User: The target is a bacterial putative Se/S carrier protein-like domain-containing protein.

Target sequence: MNDVILFYSTNVALKMEKLVKAGGITAKLIPAPRHLSSDCTFALRFDRRRRAAVERILHNNEIEHAGIHPLDRF

Starting minibinder: MSKAIKYILKIIAVPIKWMIEDGKVSKSNPIKQNLKKDLDFLKELVAQGGKGLDEDEYEEEDFGEENYLSMSDEEFERKMKELDDILN

The predicted pose of the binder on its target:
């Protein structure tokens, strides 16, 4: 039911959290899930139903990230 | 110390714990370098009194780690030094 965005740094993750919440999207910073993260430390968890809006925010604000992954199985 | 600051410390601490459990506290580990940068960033936020942080609701989540939001300022500083020592 959730997706996560992976980040390389805290400041970018915090910036994205603010942008997503300002857009009315519920999201939470979490540690990057162990099975998804070789280079990332932070992730932002959000409702998969809002993925299109989240992707627009990432693109429109040129947010550096390591992809969006499903979190269904964990 | 604000709840936001304490929560960010937990998010940094969890992957450090995982790295230790996996035996990957080597000098060459790229995630270790990212964690060092993240802890340094948190130190800057603490020095600035959490300026610019969103004071939205923060809920404790387990992640296999203890409750960080209830720790005292002294416990916070002790944990931060502990993690800094692990990463250096």
């Amino acid at each position: 039911m959730n997706d996560v965005i992976l980040f390389y740094s805290t400041n970018v993750a915090l910036k994205m959290e603010k942008l997503v919440k300002a857009g009315g999207i519920t999201a939470k910073l979490i540690p990057a899930p162990r099975h998804l993260s070789s280079d990332c430390t932070f992730a932002l968890r959000f409702d998969r139903r809002r993925r299109a809006a989240v992707e627009r925010i990432l693109h429109n604000n040129e947010i550096e990230h390591a992809g969006i992954h499903p979190l269904d199985r964990f | 110390m604000s709840k936001a600051i304490k929560y960010i410390l937990k998010i940094i601490a969890v992957p450090i714990k995982w790295m230790i459990e996996d035996g990957k506290v080597s000098k060459s580990n790229p995630i270790k370098q990212n964690l060092k940068k993240d802890l340094d960033f948190l130190k800057e936020l603490v020095a600035q009194g959490g300026k610019g942080l969103d004071e939205d609701e923060y809920e404790e989540e387990d992640f296999g780690e203890e409750n960080y939001l209830s720790m005292s300022d002294e416990e916070f500083e002790r944990k931060m030094k502990e993690l800094d020592d692990i990463l250096n």

All structures and binding effects here are computed predictions, not laboratory measurements.

The binder's Ile31 rests on target Thr41, its Phe41 on target Thr10, Asn11 and Leu14, and its Tyr58 grazes target Glu17. Judge the I31M/F41L/Y58F variant: does binding drop?

Advisor: Yes, predicted binding drops, so the starting design stays. Met31 spreads over target Ser38, Asp39 and Thr41, Phe58 grazes target Lys28, and Leu41 no longer reaches target Leu14. Losing that hydrophobic contact may hurt, though no mutation is isolated.

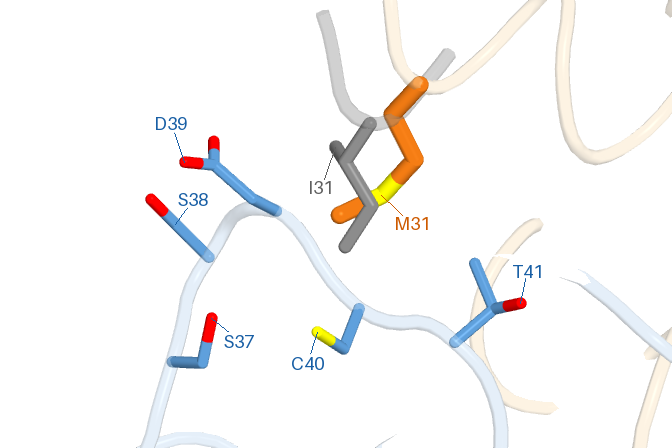
I31M beside target Ser38, Asp39 and Thr41, with the old side chain gray, the new one orange and target residues blue. Each close-up shows one of several predicted models, with close polar atoms joined by dashes; some don't hold up in repeat predictions, and the text doesn't count them.

User: Binder Ile8 touches target Leu14, Ile31 touches target Thr41, and loop residue Asp54 has no steady partner. Would I8L/I31Y/D54L be worth keeping?

Advisor: Yes, modelled binding improves, making this the best design so far. Leu8 and Tyr31 keep the same partners, while Leu54 lies against Glu17, Lys18 and Lys21 on a target helix. Leucine plausibly suits the carbon stems of those charged side chains, but any of the mutations could contribute.

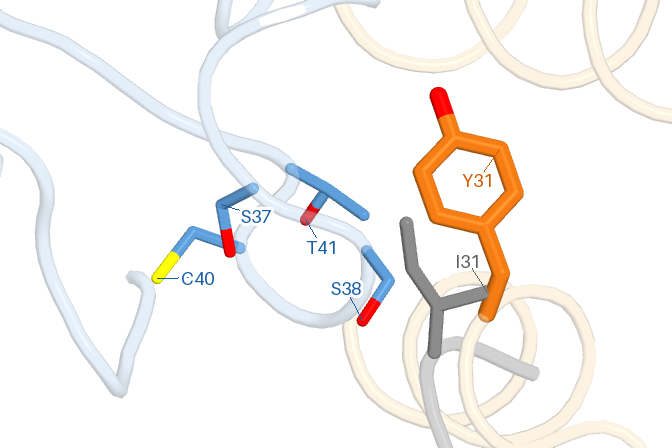
I31Y beside target Ser38, Cys40 and Thr41.

User: Glu60, in the binder's loop, has no lasting target contact. Would E60D make a stronger or weaker binder?

Advisor: Stronger, by prediction, and it is carried forward. The shorter Asp60 keeps the negative charge and only brushes target Lys28, so the contacts do not explain the gain.

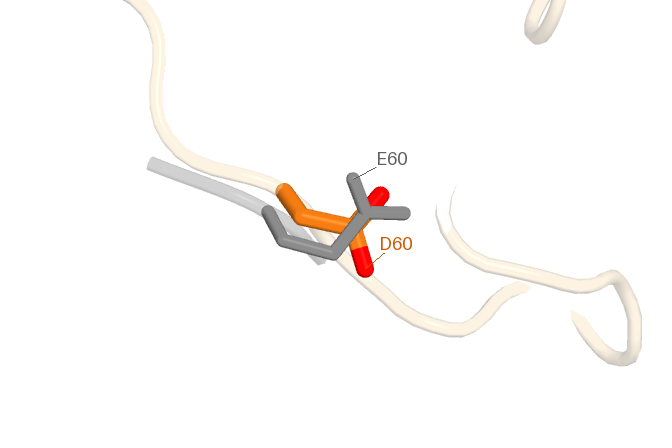
E60D, with no target residue near enough to draw.

User: Binder Trp18 covers target Pro31, Arg34 and Phe74, Tyr31 now meets target Ser38, Asp39 and Thr41, and Gly52's backbone hydrogen-bonds to target Lys18. Is W18D/Y31N/G52D likely to be harmful?

Advisor: Yes, harm is predicted, and it is set aside. Asp18 forms a salt bridge with target Arg34, Asn31 bonds to target Ser38's backbone, and Asp52 hardly reaches target Lys18. Binder Glu21 loses its bridge to Arg34. The new polar contacts probably cannot replace the broad aromatic packing.

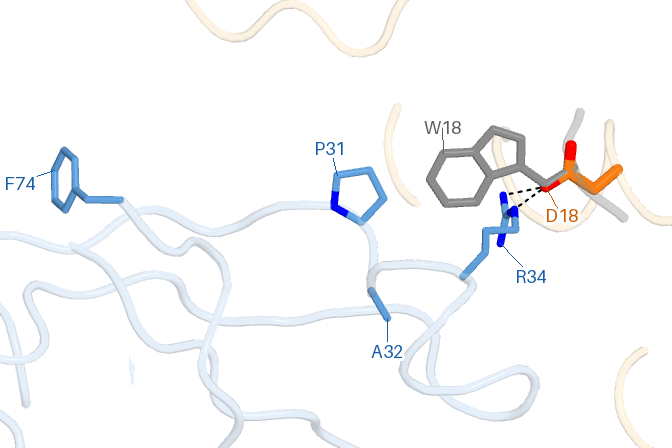
W18D beside target Pro31, Arg34 and Phe74.

User: Pro15, in the binder's first helix, sits against target Pro31. Judge P15N: does binding drop?

Advisor: No, computed binding climbs, and Asn15 joins the best design so far. It nestles against target Thr41 and hydrogen-bonds to its backbone. Binder Leu8 also gains target Phe42, and binder Lys24 bonds to target Ser38's backbone. A short amide seems to fit here, supplying a bond that proline's ring cannot.

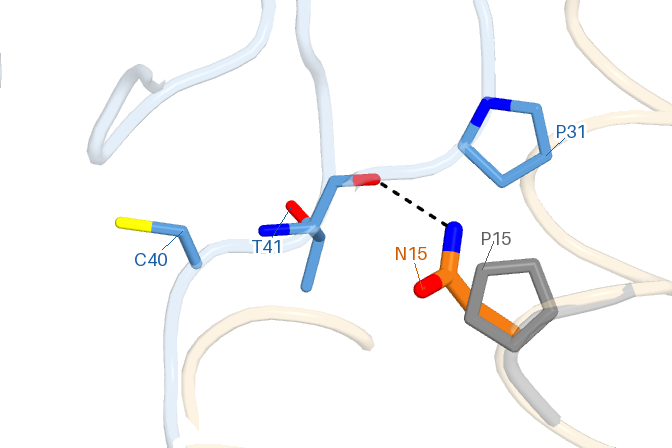
P15N beside target Pro31, Cys40 and Thr41.

User: Binder Tyr7 lies on target Lys28 and Leu29, bonding to the latter's backbone. Binder Glu21 forms a salt bridge with target Arg34, as Glu61 does with target Lys28 and Arg45. Is Y7D/E21Q/E61Q worth adopting?

Advisor: No, predicted binding declines. Asp7 and Gln61 have no steady partners, and Gln21 only skims Arg34. Removing the ring and neutralizing the glutamates likely loosens the hold on these largely basic patches, in unknown shares.

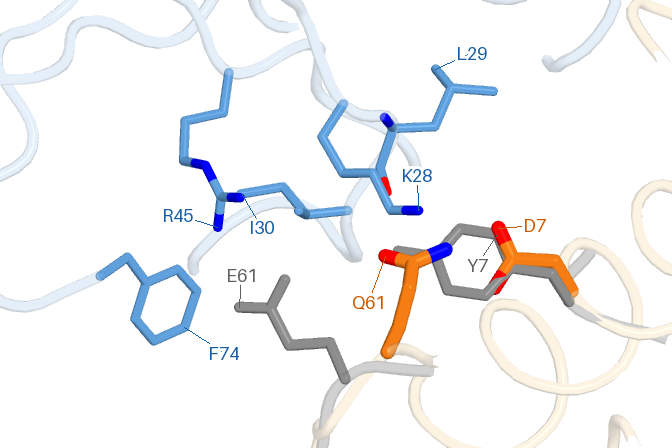
E61Q and Y7D beside target Lys28, Leu29 and Arg45.

User: Phe41, in the binder's second helix, contacts target Thr10, Asn11 and Leu14. Is F41Y stronger or weaker?

Advisor: Neither; the prediction is comparable, so Phe41 stays. Tyr41 keeps Thr10 and Asn11 but leaves Leu14, suggesting that this contact is dispensable, at least while a ring remains.

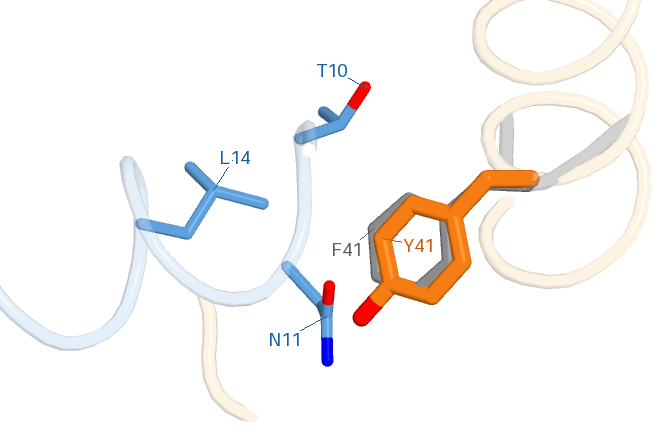
F41Y beside target Thr10, Asn11 and Leu14.

User: Binder Asn15 touches target Thr41 and bonds to its backbone. Is N15Q likely to hurt?

Advisor: Yes, it is expected to, so Asn15 stays. Gln15 keeps that bond, adds another to target Ala32's backbone and touches target Pro31. However, binder Lys24 loses target Ser38, and binder Pro30 and Tyr31 lose target Asp39. The longer side chain may ease the binder away from that target loop.

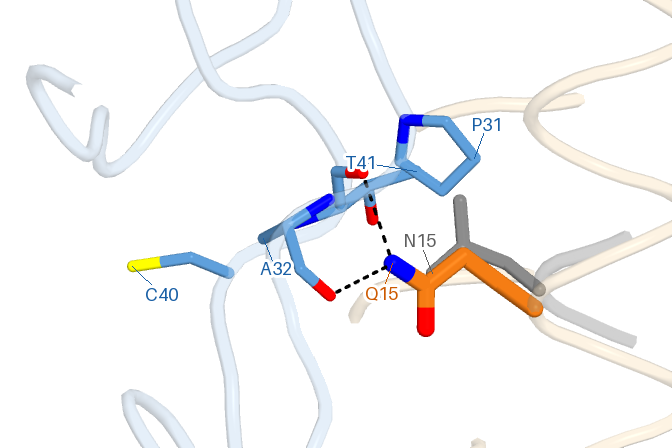
N15Q beside target Pro31, Ala32 and Thr41.

User: Binder Ile11 sits among target Leu29, Ile30, Pro31 and Phe42, Leu45 grazes target Leu14, and Glu61 pairs with target Lys28 and Arg45. Does binding drop with I11F/L45F/E61M?

Advisor: Yes, predicted binding falls sharply, and the variant is discarded. Phe11 retains only Pro31 and Phe42, Phe45 has no steady contact, and Met61 cannot form salt bridges. Binder Tyr7 also leaves target Lys28 and Leu29. A bulky ring and a lost charge may together release this target strand.

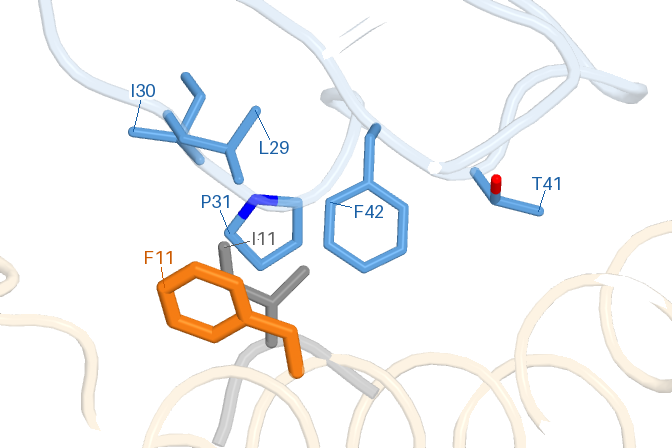
I11F beside target Leu29, Ile30, Pro31 and Phe42.

User: Binder Ile11 occupies that same patch, Trp18 covers target Pro31, Arg34 and Phe74, and Tyr31 lies along target Asp39, Cys40 and Thr41. Would I11F/W18Q/Y31E be worth keeping?

Advisor: No, computed binding declines greatly. The binder cannot be placed reliably, so its new contacts are unknown. Disturbing these packing sites together, with a negative charge near target Asp39, may be too much.

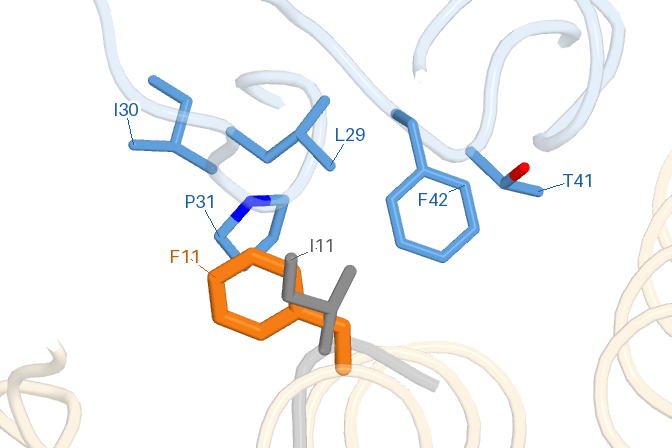
I11F with target Leu29, Pro31 and Phe42.

User: Binder Val14 touches target Pro31. Would you call V14Y stronger or weaker?

Advisor: Neither; modelled binding is similar, and Val14 remains. Tyr14 still touches Pro31, while binder Trp18 loses target Pro31 and Phe74. The larger ring may simply take over some of its neighbor's packing.

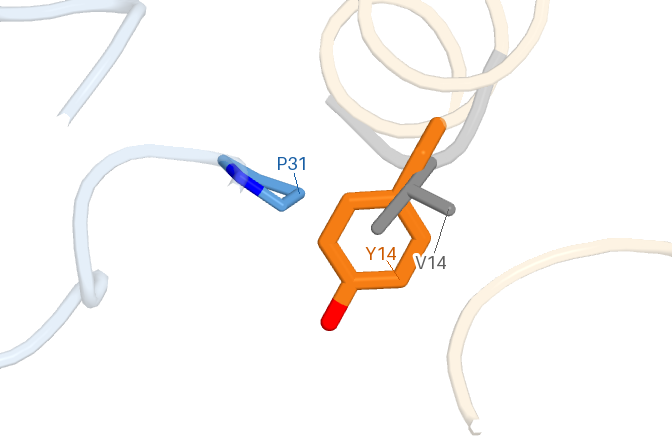
V14Y beside target Pro31.

User: Binder Leu8 meets target Leu14 and Phe42, Asn15 bonds to target Thr41, and Tyr31 spans target Asp39 to Thr41. Is L8I/N15P/Y31L likely to be harmful?

Advisor: Yes, the prediction is worse, and it is not kept. Ile8 holds only Leu14, Pro15 returns to target Pro31 without the hydrogen bond, and Leu31 merely skims the target loop. Undoing the favorable P15N probably explains part of the loss.

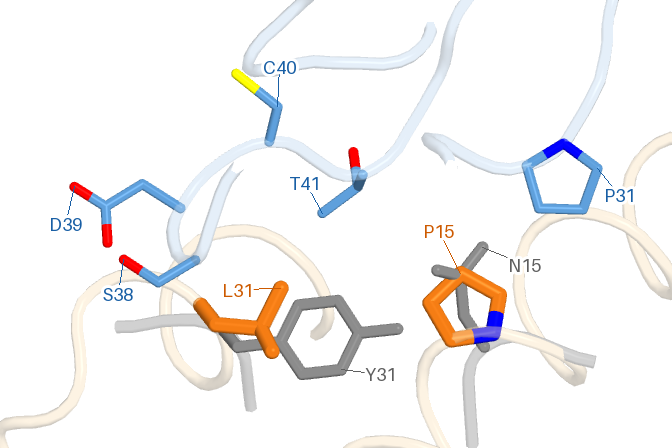
Y31L and N15P beside target Pro31, Asp39, Cys40 and Thr41.

User: Binder Ile11 contacts target Leu29, Ile30, Pro31 and Phe42. Judge I11K: does binding drop?

Advisor: Yes, it is predicted to drop, so Ile11 stays. Lys11 reaches only Pro31 and Phe42, and binder Leu8 loses target Leu14 and Phe42. This hydrophobic patch likely offers nothing to compensate for burying a charge.

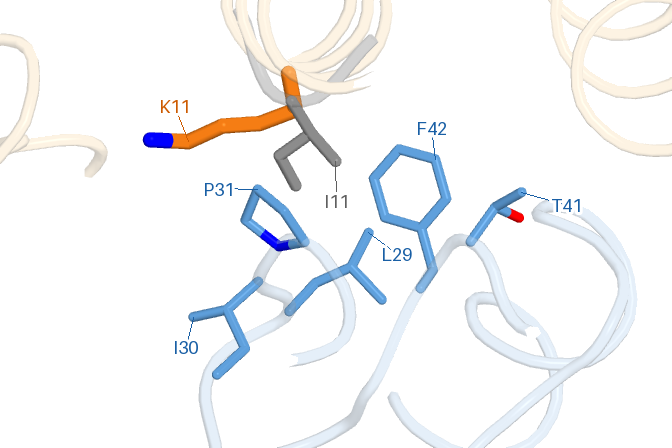
I11K beside target Leu29, Ile30, Pro31 and Phe42.

User: Binder Pro30 rests on target Asp39, Leu53 rests on target Leu14, and Asp60 brushes target Lys28. Is P30M/L53Y/D60M worth adopting?

Advisor: No, modelled binding declines. Tyr53 keeps Leu14, reaches target Lys18 and hydrogen-bonds to target Glu17, but binder Leu54 loses Glu17. Met30 scarcely meets Asp39, and Met60 has no steady partner. Tyrosine may compete with Leu54, and replacing the favorable Asp60 may also cost something.

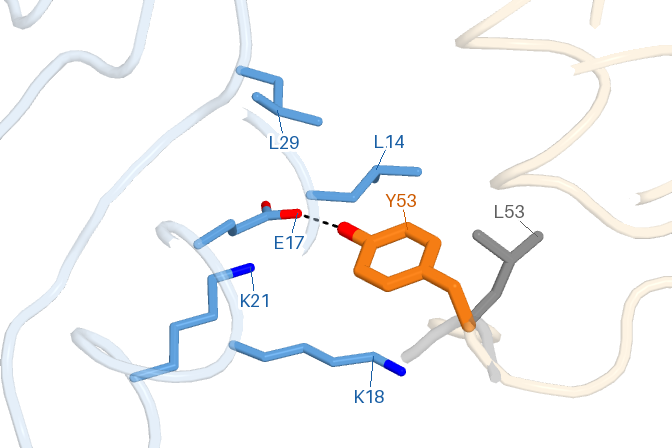
L53Y beside target Leu14, Glu17 and Lys18.

User: Binder Glu59 hydrogen-bonds through its backbone to target Lys28. Is E59D stronger or weaker?

Advisor: Neither, by prediction, so Glu59 stays. Asp59 makes the same bond, which presumably depends little on side-chain length. Nearby, binder Asp62 takes over from Glu61 in pairing with Lys28.

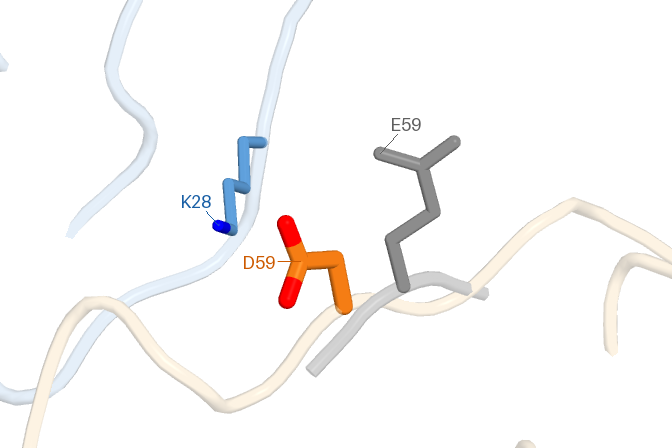
E59D beside target Lys28.

User: Binder Leu8 touches target Leu14 and Phe42, Tyr31 spans target Asp39 to Thr41, and Leu54 meets target Glu17, Lys18 and Lys21. Is L8I/Y31H/L54M likely to hurt?

Advisor: Yes, a large loss is predicted, and it is dropped. Ile8 and Met54 keep the same partners. His31 leaves Cys40 and Thr41, touching target Ser38 and Asp39 and bonding to Ser38's backbone, which binder Lys24 releases. That rearrangement may matter most, though the mutations cannot be separated.

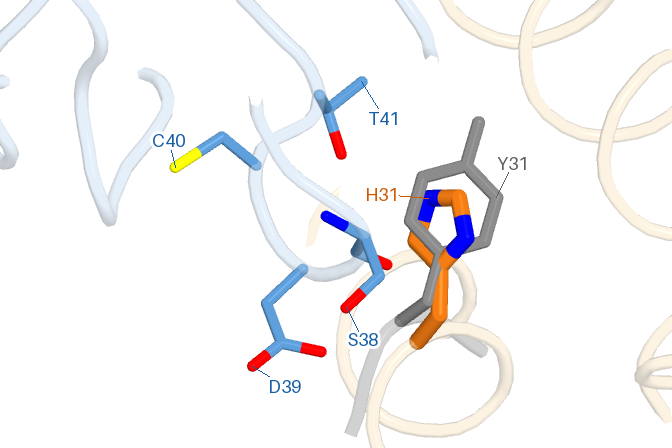
Y31H beside target Ser38, Asp39, Cys40 and Thr41.

User: With binder Ile11 against target Leu29, Ile30, Pro31 and Phe42, does binding drop for I11L?

Advisor: No, computed binding holds steady, and Ile11 is retained. Leu11 reaches all the same residues, suggesting that size and aliphatic character matter more here than where the side chain branches.

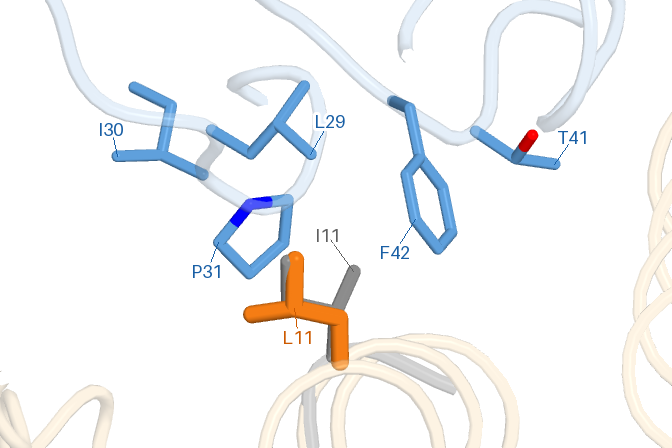
I11L beside target Leu29, Ile30, Pro31 and Phe42.

User: Binder Tyr58 hydrogen-bonds to target Glu17. Would Y58R be worth keeping?

Advisor: Not especially; predicted binding barely changes, so Tyr58 stays. Arg58 forms a salt bridge with Glu17 but approaches the target's positive Lys21, and attraction and repulsion may cancel.

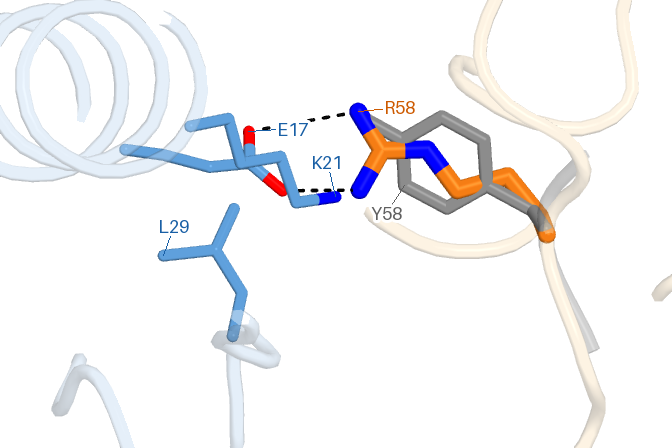
Y58R beside target Glu17, Lys21 and Leu29.

User: Which design is best overall?

Advisor: The one carrying I8L/P15N/I31Y/D54L/E60D. It is predicted to bind far better than the start, with a confidently modelled interface.

Final sequence: MSKAIKYLLKIIAVNIKWMIEDGKVSKSNPYKQNLKKDLDFLKELVAQGGKGLLEDEYEDEDFGEENYLSMSDEEFERKMKELDDILN

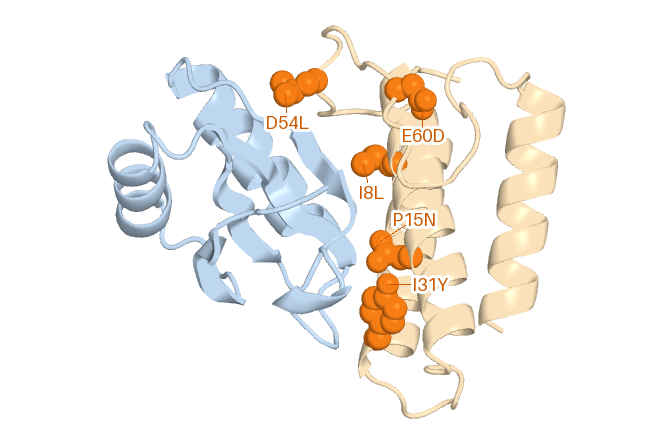
The final complex, with the target pale blue, the binder pale orange and side chains that differ from the start as orange spheres.

User: What does this target want from a binder?

Advisor: On the binder's first helix, the predictions favor isoleucine or leucine at 11, against target Leu29, Ile30, Pro31 and Phe42, and asparagine at 15 for target Thr41's backbone. They also favor Asp60 over glutamate, for unclear reasons.

Evidence from combined mutations is less certain. It points to aromatics at binder positions 7, 18 and 31, leucines at 8 and 54, and acids at 21 and 61 facing target Arg34, Lys28 and Arg45. Binder Asp38 hydrogen-bonds to target Thr10 and Thr41, but its importance is untested.

The predictions argue against lysine at 11, probably phenylalanine there too, glutamine or proline at 15, and trading aromatic packing for small polar groups. An added hydrogen bond appears to help only when the neighboring contacts survive.